# Mutating a minibinder against S-ribosylhomocysteine lyase

S-ribosylhomocysteine lyase (LuxS) is a bacterial enzyme that makes the precursor of the signal autoinducer-2.

Target sequence: MEKVESFKLDHTKVKAPFVRKCSVLDGVKGDKVTKFDLRFLQPNVESFGTAAMHGLEHLLATYLRDTLDGVIDLSPMGCRTGFYLILWGDVDAKTVKIGLEEALKKVLESDKMPAATAIECGNYRDLSLFGAKEYAKDVLDKGFSLNIYGE

Starting binder, 92 residues: GEKETLKELIRKLEKLKREVEEAKRKADYSKKQPPPSHDDSIELIIMLIRRVKKALKNWDKLSPEEQREELKTLLKMYKTLVKEQEEYRKWQ

Predicted structure:
């Protein structure tokens, strides 16, 4: 049985922030799905606070659908260093980097947290617009690398 | 001037941090506390203090236009943070 893809990455050798193409999966009817690692914070060194990560999730879930085609899902990593993004099609990392950076600029201009109600959200109190914008600014200032080893 | 405004922002943020620290000291942690935690709130305030201090340290390296935009950004971030902290205290 093959190892889970994310466990094959040597997290001690990468340099955040980066966009990494994890895999392209083929469907039985010829459709394709691509999974991306959107790494914001240096693994084993930093992590999001929960309110900032949750706020980023809400904002990026909204804005990535404006800046990229075929968004299936955006999910935070359990380690709180980034997000996984799943897209229809065989999409390259440069396309995702451009769309992600565009979406993050929209985060910086946002004045309202989307879906901040008990009906729309499972933990509606645990949201920080400020925290989401702080991390968005930090990663935009650094720029997402397509070379995940910091070269 | 704009440098004095940055120094005042730091003073206001330090005061806000002390208020949350006092709320933390008064909280009954034998009972479930609503999110975000006082520690998360303190960390968010420290992030902005750090950003304002960095801006103050590097202020003279910026052009006048860059200075105006930086101050505008920091004031907007301050307002966002204060509004959130006020909401958090309402349910604590």
């Amino acid at each position: 049985m093959e190892k889970v893809e994310s466990f094959k990455l040597d997290h001690t050798k990468v340099k955040a922030p980066f966009v990494r193409k994890c895999s392209v999966l083929d469907g039985v009817k010829g459709d394709k799905v691509t999974k991306f690692d959107l790494r914001f914070l240096q693994p084993n060194v930093e992590s999001f606070g929960t309110a900032a990560m949750h706020g980023l999730e809400h904002l990026l879930a909204t804005y990535l659908r404006d800046t990229l085609d075929g968004v299936i899902d955006l999910s935070p990593m359990g380690c709180r260093t980034g997000f996984y993004l799943i897209l229809w099609g065989d999409v390259d990392a440069k396309t995702v980097k451009i769309g992600l950076e565009e979406a993050l600029k929209k985060v910086l201009e946002s004045d309202k947290m989307p879906a901040a109600t008990a009906i729309e959200c499972g933990n509606y109190r645990d949201l920080s617009l400020f925290g989401a914008k702080e991390y968005a600014k930090d990663v935009l200032d650094k720029g997402f690398s397509l070379n995940i080893y910091g070269e | 001037g704009e440098k004095e405004t940055l120094k005042e922002l730091i003073r206001k943020l330090e005061k806000l941090k002390r208020e949350v620290e006092e709320a933390k000291r008064k909280a009954d942690y034998s009972k479930k506390q609503p999110p975000p935690s006082h520690d998360d709130s303190i960390e968010l305030i420290i992030m902005l203090i750090r950003r304002v201090k960095k801006a103050l340290k590097n202020w003279d390296k910026l052009s006048p236009e860059e200075q105006r935009e930086e101050l505008k950004t920091l004031l907007k971030m301050y307002k966002t943070l204060v509004k959130e902290q006020e909401e958090y205290r309402k349910w604590q």

The site on the target has two parts. In one, a loop runs through Gly49 into a helix beginning with Thr50, Ala51 and Ala52. In the other, a loop containing Arg125 to Ser128 leads into a helix bearing Leu129, Phe130, Glu134, Lys137 and Asp138.

Each round makes one mutation in the parent, the best design so far. All structures and effects on binding here are computed, not measured in a laboratory.

## Round 1: aspartate 40 to asparagine

Asp40, in binder helix 2, hydrogen bonds to target Thr50 and lies near the negative charge of target Asp126. Against the parent, asparagine likely loses heavily on binding. The variant has no reliable placement on the target. Since asparagine keeps the shape but drops the charge, the charge appears to matter.

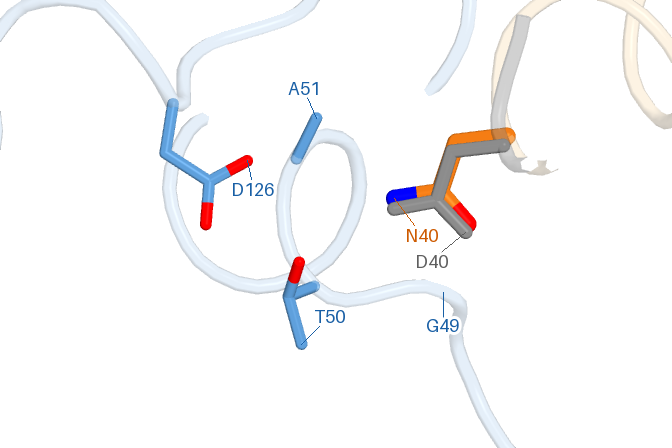
Aspartate 40 (gray) to asparagine (orange), laid onto the parent's pose, with target Gly49, Thr50, Ala51 and Asp126 in blue. Here and below, any dashes link polar atoms that lie close in one sampled model; the description keeps to bonds found in a majority of the models.

## Round 2: aspartate 40 to threonine

Threonine offers a hydroxyl in place of the carboxylate beside target Thr50. The mutation leaves a much weaker predicted binder, with no settled binding mode. Hydrogen bonding capacity alone seems insufficient here.

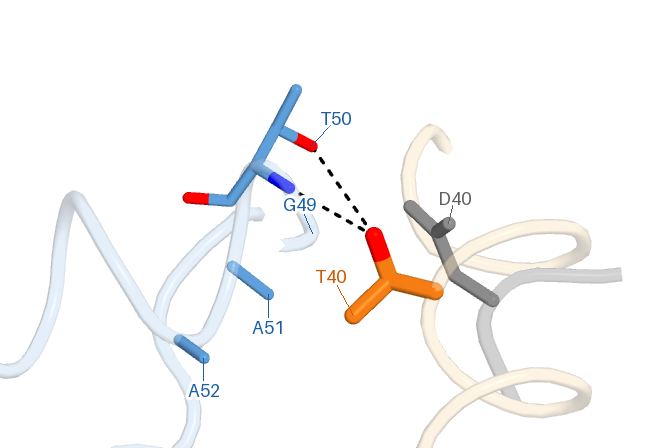
Aspartate 40 to threonine, with target Gly49 through Ala52.

## Round 3: glutamate 84 to lysine

Glu84, in binder helix 3, rests against target Ser128, Leu129 and Phe130, hydrogen bonding to the serine and to the backbone of the others. With lysine here, the target is expected to find the binder a far looser partner. The complex becomes uncertain. Backbone NH groups at the start of a helix need an acceptor, which probably explains why a positively charged donor fares badly.

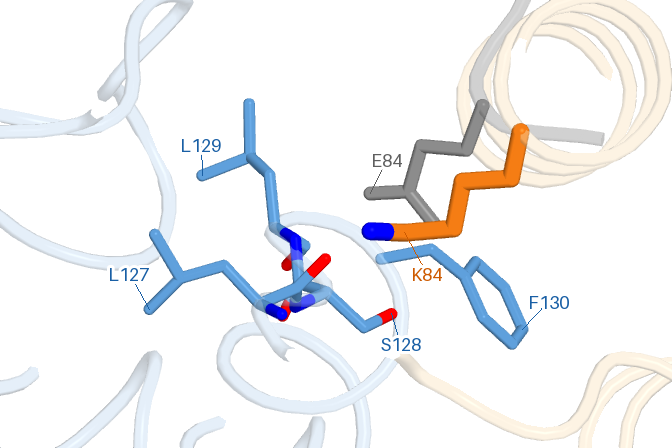
Glutamate 84 to lysine, laid onto the parent's pose, with target Leu127 through Phe130.

## Round 4: threonine 80 to tyrosine

Thr80, in binder helix 3, sits against target Leu129 and Phe130. Relative to the parent, tyrosine makes the predicted interaction much weaker. No dependable arrangement emerges, perhaps because the ring is too large for the space.

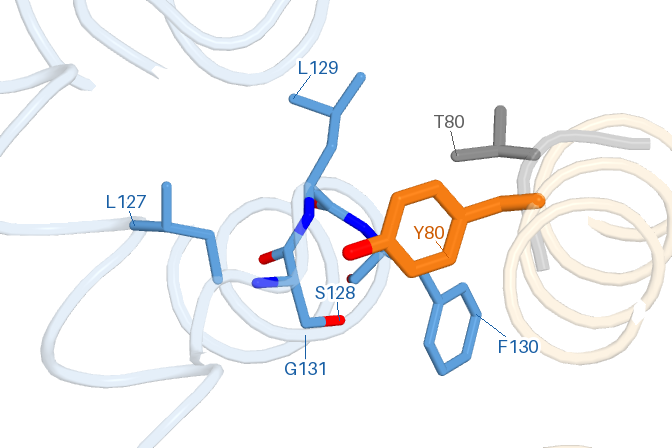
Threonine 80 to tyrosine, laid onto the parent's pose, with target Leu127 through Gly131.

## Round 5: leucine 81 to glutamate

The binder's neighboring Leu81 also touches target Phe130. In terms of binding, glutamate presumably makes the design far inferior to the parent. Its position on the target is unresolved, plausibly because burying a charge against a phenyl ring is costly.

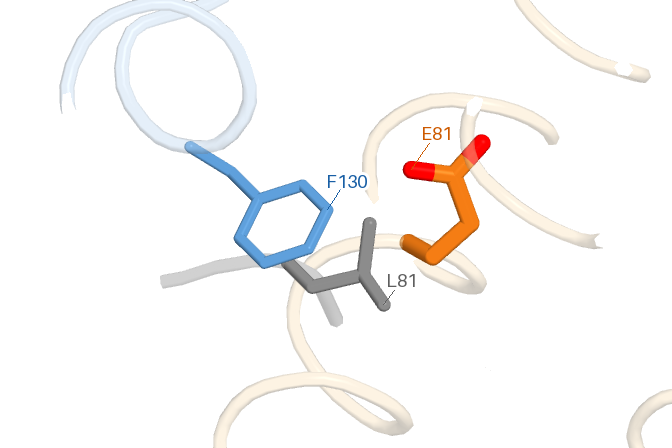
Leucine 81 to glutamate, with target Phe130.

## Round 6: aspartate 40 to glutamate

The parent is still the starting design, whose Asp40 bonds to target Thr50. Glutamate, one methylene longer, is predicted to win on binding by a wide margin and is carried forward.

Glu40 lies against target Gly49 and Ala51 and hydrogen bonds to the backbone of Thr50, Ala51 and Ala52. The extra reach probably lets the carboxylate cap this helix, satisfying its exposed NH groups, although target Asp126 remains close. Elsewhere, binder Pro35 gains contact with target Arg125, and binder Glu84 loses its packing against target Leu129.

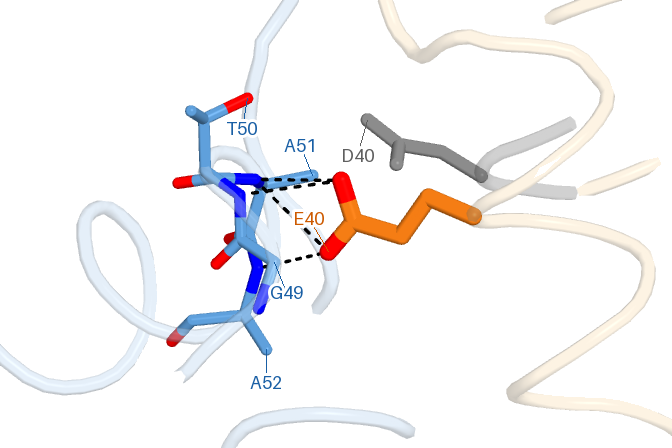
Aspartate 40 to glutamate, with target Gly49 through Ala52.

## Round 7: leucine 44 to glutamine

Leu44, in binder helix 2, leans on target Phe130. Glutamine leaves an about equally good predicted binder, and the parent keeps leucine. Gln44 still touches Phe130 and adds a hydrogen bond to target Ser128, while binder Glu84 regains its packing with target Leu129. The new bond may only repay the cost of stripping water from the amide.

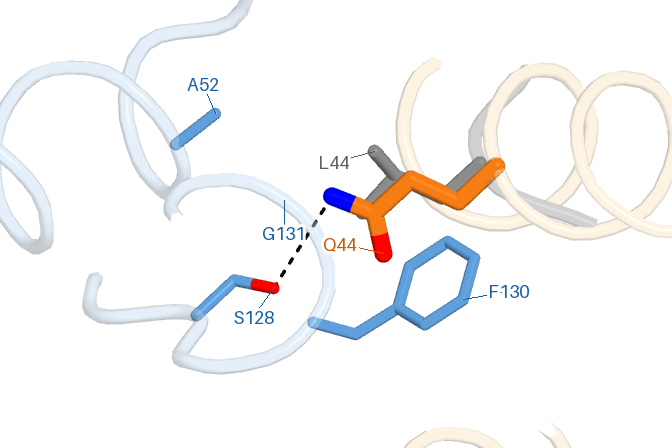
Leucine 44 to glutamine, with target Ala52, Ser128, Phe130 and Gly131.

## Round 8: glutamate 40 to tyrosine

Binder Glu40 engages the target backbone from Thr50 to Ala52. With tyrosine in its place, the target is expected to find the binder a far looser partner. No trustworthy complex results, and a bulky neutral phenol is presumably a poor helix cap.

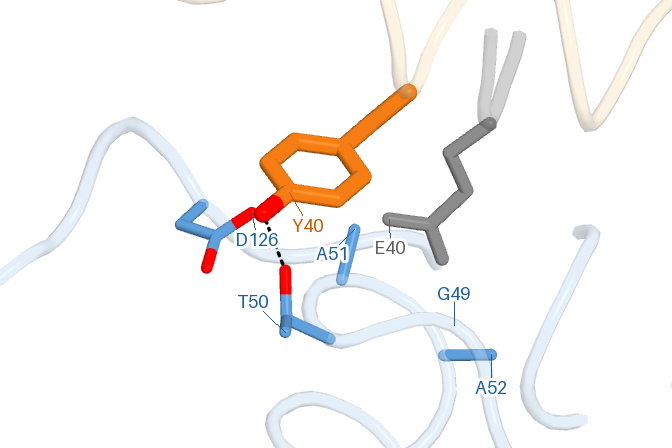
Glutamate 40 to tyrosine, with target Gly49 through Ala52 and Asp126.

## Round 9: glutamate 8 to aspartate

Glu8, in binder helix 1, has no consistent contact with the target. Aspartate makes the modelled interaction neither appreciably stronger nor weaker, and it is not kept. Asp8 also stays out of the interface, which likely explains the tie.

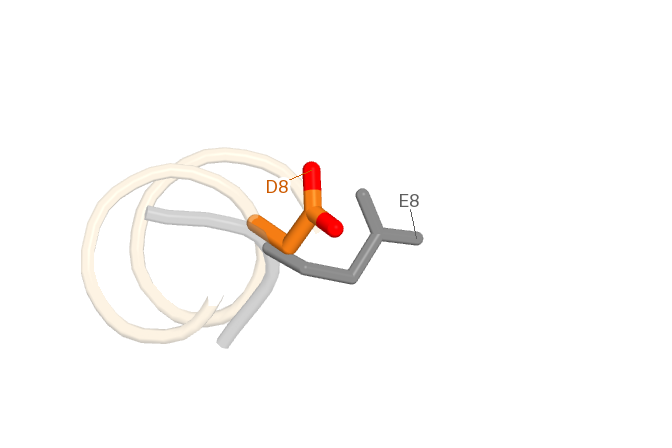
Glutamate 8 to aspartate, with no target residue near enough to draw.

## Round 10: glutamate 40 to methionine

Methionine replaces the binder's cap on target Thr50 to Ala52 with a flexible, nonpolar chain of similar length. In predicted binding, the variant is far inferior to the parent. It cannot be placed with confidence, suggesting that reach is of little use without the carboxylate.

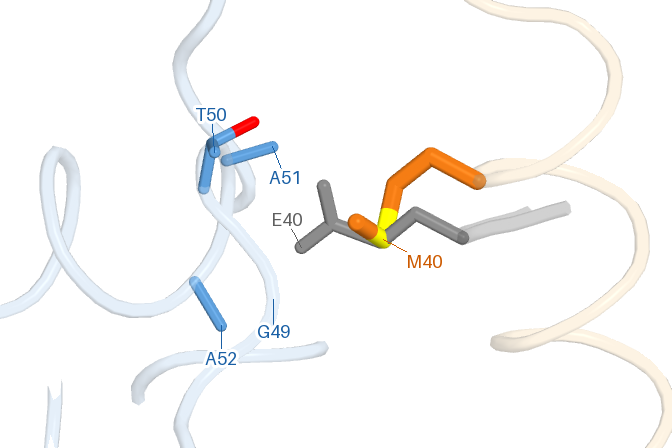
Glutamate 40 to methionine, with target Gly49 through Ala52.

## Round 11: methionine 47 to arginine

Met47, in binder helix 2, lies across target Glu134 and Tyr135. Against the parent, arginine likely wins on binding, and it is carried forward.

Arg47 retains that packing and forms salt bridges with target Glu46, Glu134 and Asp138. Its aliphatic stem apparently does the work of methionine, while its positive tip complements the surrounding acids.

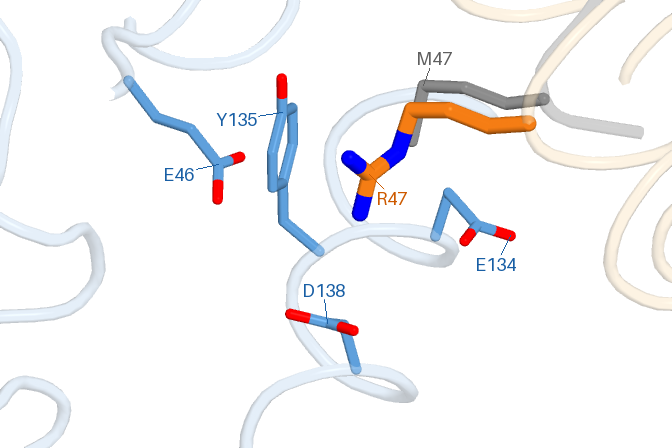
Methionine 47 to arginine, with target Glu46, Glu134, Tyr135 and Asp138.

## Round 12: leucine 81 to isoleucine

Binder Leu81 meets target Phe130, and isoleucine moves its branch point nearer the backbone. The mutation leaves a weaker predicted binder, so leucine stays. Ile81 still touches Phe130, so the contacts do not explain the loss. Side-chain shape may matter here along with hydrophobicity.

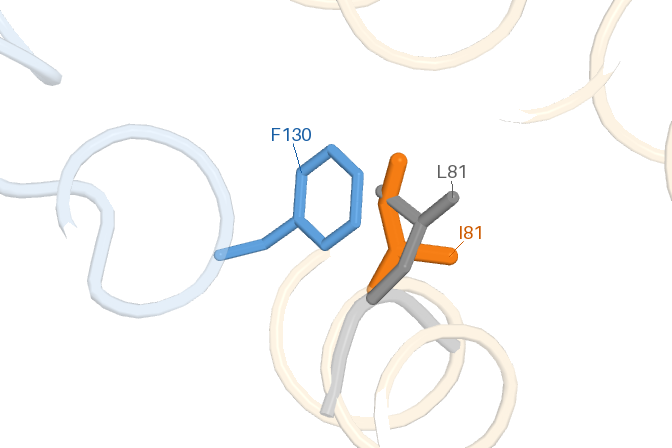
Leucine 81 to isoleucine, with target Phe130.

## Round 13: tryptophan 91 to arginine

Trp91, near the end of binder helix 3, rests on target Arg125. With arginine here, the target is expected to find the binder an essentially unchanged partner, and tryptophan is retained. Arg91 keeps the contact and hydrogen bonds to the backbone of Arg125, while binder Glu70 gains a salt bridge to target Lys137. Losing the broad indole surface may offset these additions.

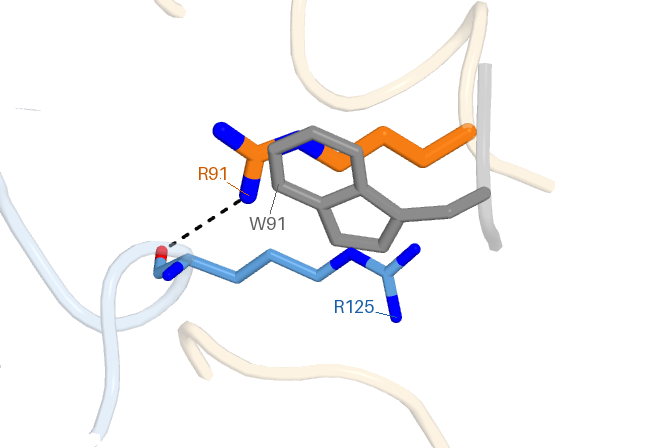
Tryptophan 91 to arginine, with target Arg125.

## Round 14: glutamate 40 to aspartate

This mutation shortens the cap on target Thr50 to Ala52, now in a binder carrying Arg47. Relative to the parent, it makes the computed interaction much weaker, so glutamate stays. Asp40 touches target Gly49 and bonds to the backbone of Thr50, but no longer to Ala51 or Ala52. The position appears to need length as well as charge.

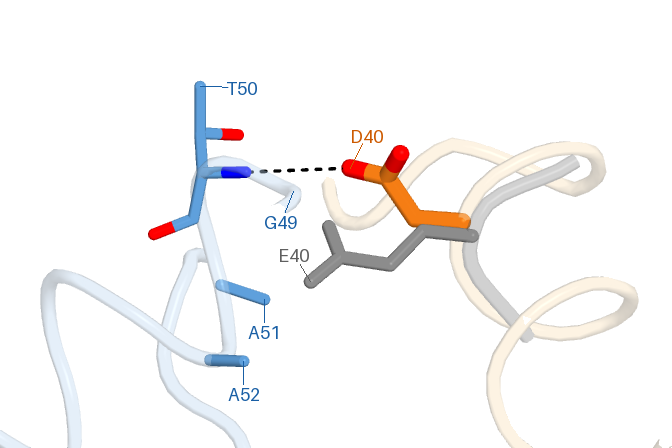
Glutamate 40 to aspartate, with target Gly49 through Ala52.

## Round 15: leucine 48 to phenylalanine

Leu48, in binder helix 2, is another neighbor of target Phe130. In terms of binding, phenylalanine presumably makes the design superior to the parent, and it is kept.

Phe48 also contacts Phe130, and its larger aromatic surface may fit that ring more fully. Binder Arg51 now packs against target Asp138 and is no longer close to the like charge of target Lys137. Binder Glu70 pairs with Lys137, though it also nears the acidic target Asp141. The same pairing accompanies a tie in round 13, so it is unlikely to explain the gain alone.

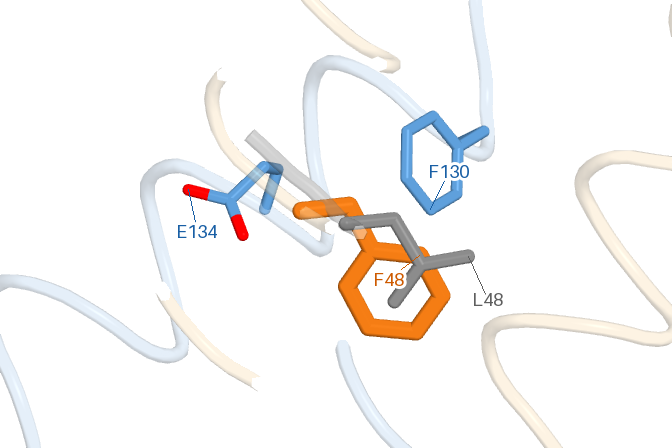
Leucine 48 to phenylalanine, with target Phe130 and Glu134.

## The final design

The best design combines aspartate 40 to glutamate, methionine 47 to arginine and leucine 48 to phenylalanine. It is predicted to bind far better than the start, with a confidently modelled interface.

Final sequence: GEKETLKELIRKLEKLKREVEEAKRKADYSKKQPPPSHDESIELIIRFIRRVKKALKNWDKLSPEEQREELKTLLKMYKTLVKEQEEYRKWQ

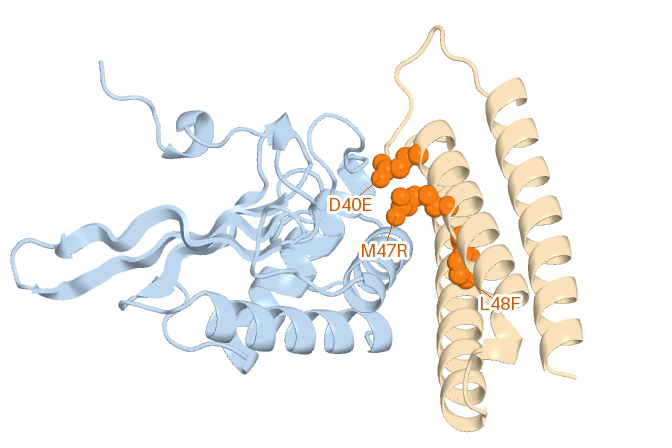
The final complex, with the target pale blue, the binder pale orange and the side chains that differ from the start as orange spheres.

## What this target wants from a binder

The predictions favor a carboxylate at the start of each target helix in the site: binder Glu40 against Thr50 to Ala52, and binder Glu84 against Leu129 and Phe130. They disfavor a shorter or neutral side chain at position 40 and a charge reversal at 84.

Around target Phe130, they favor a fitted, mostly nonpolar surface, supplied by binder Leu44, Phe48, Met77, Thr80 and Leu81. These positions differ: 48 benefits from an aromatic ring and 44 tolerates glutamine, whereas tyrosine at 80 and either glutamate or isoleucine at 81 are best avoided.

Opposite target Glu46, Glu134 and Asp138, the predictions favor a long, positive side chain, binder Arg47, with binder Arg51 alongside it. Binder positions 8 and 91 appear indifferent to the single substitution tried at each.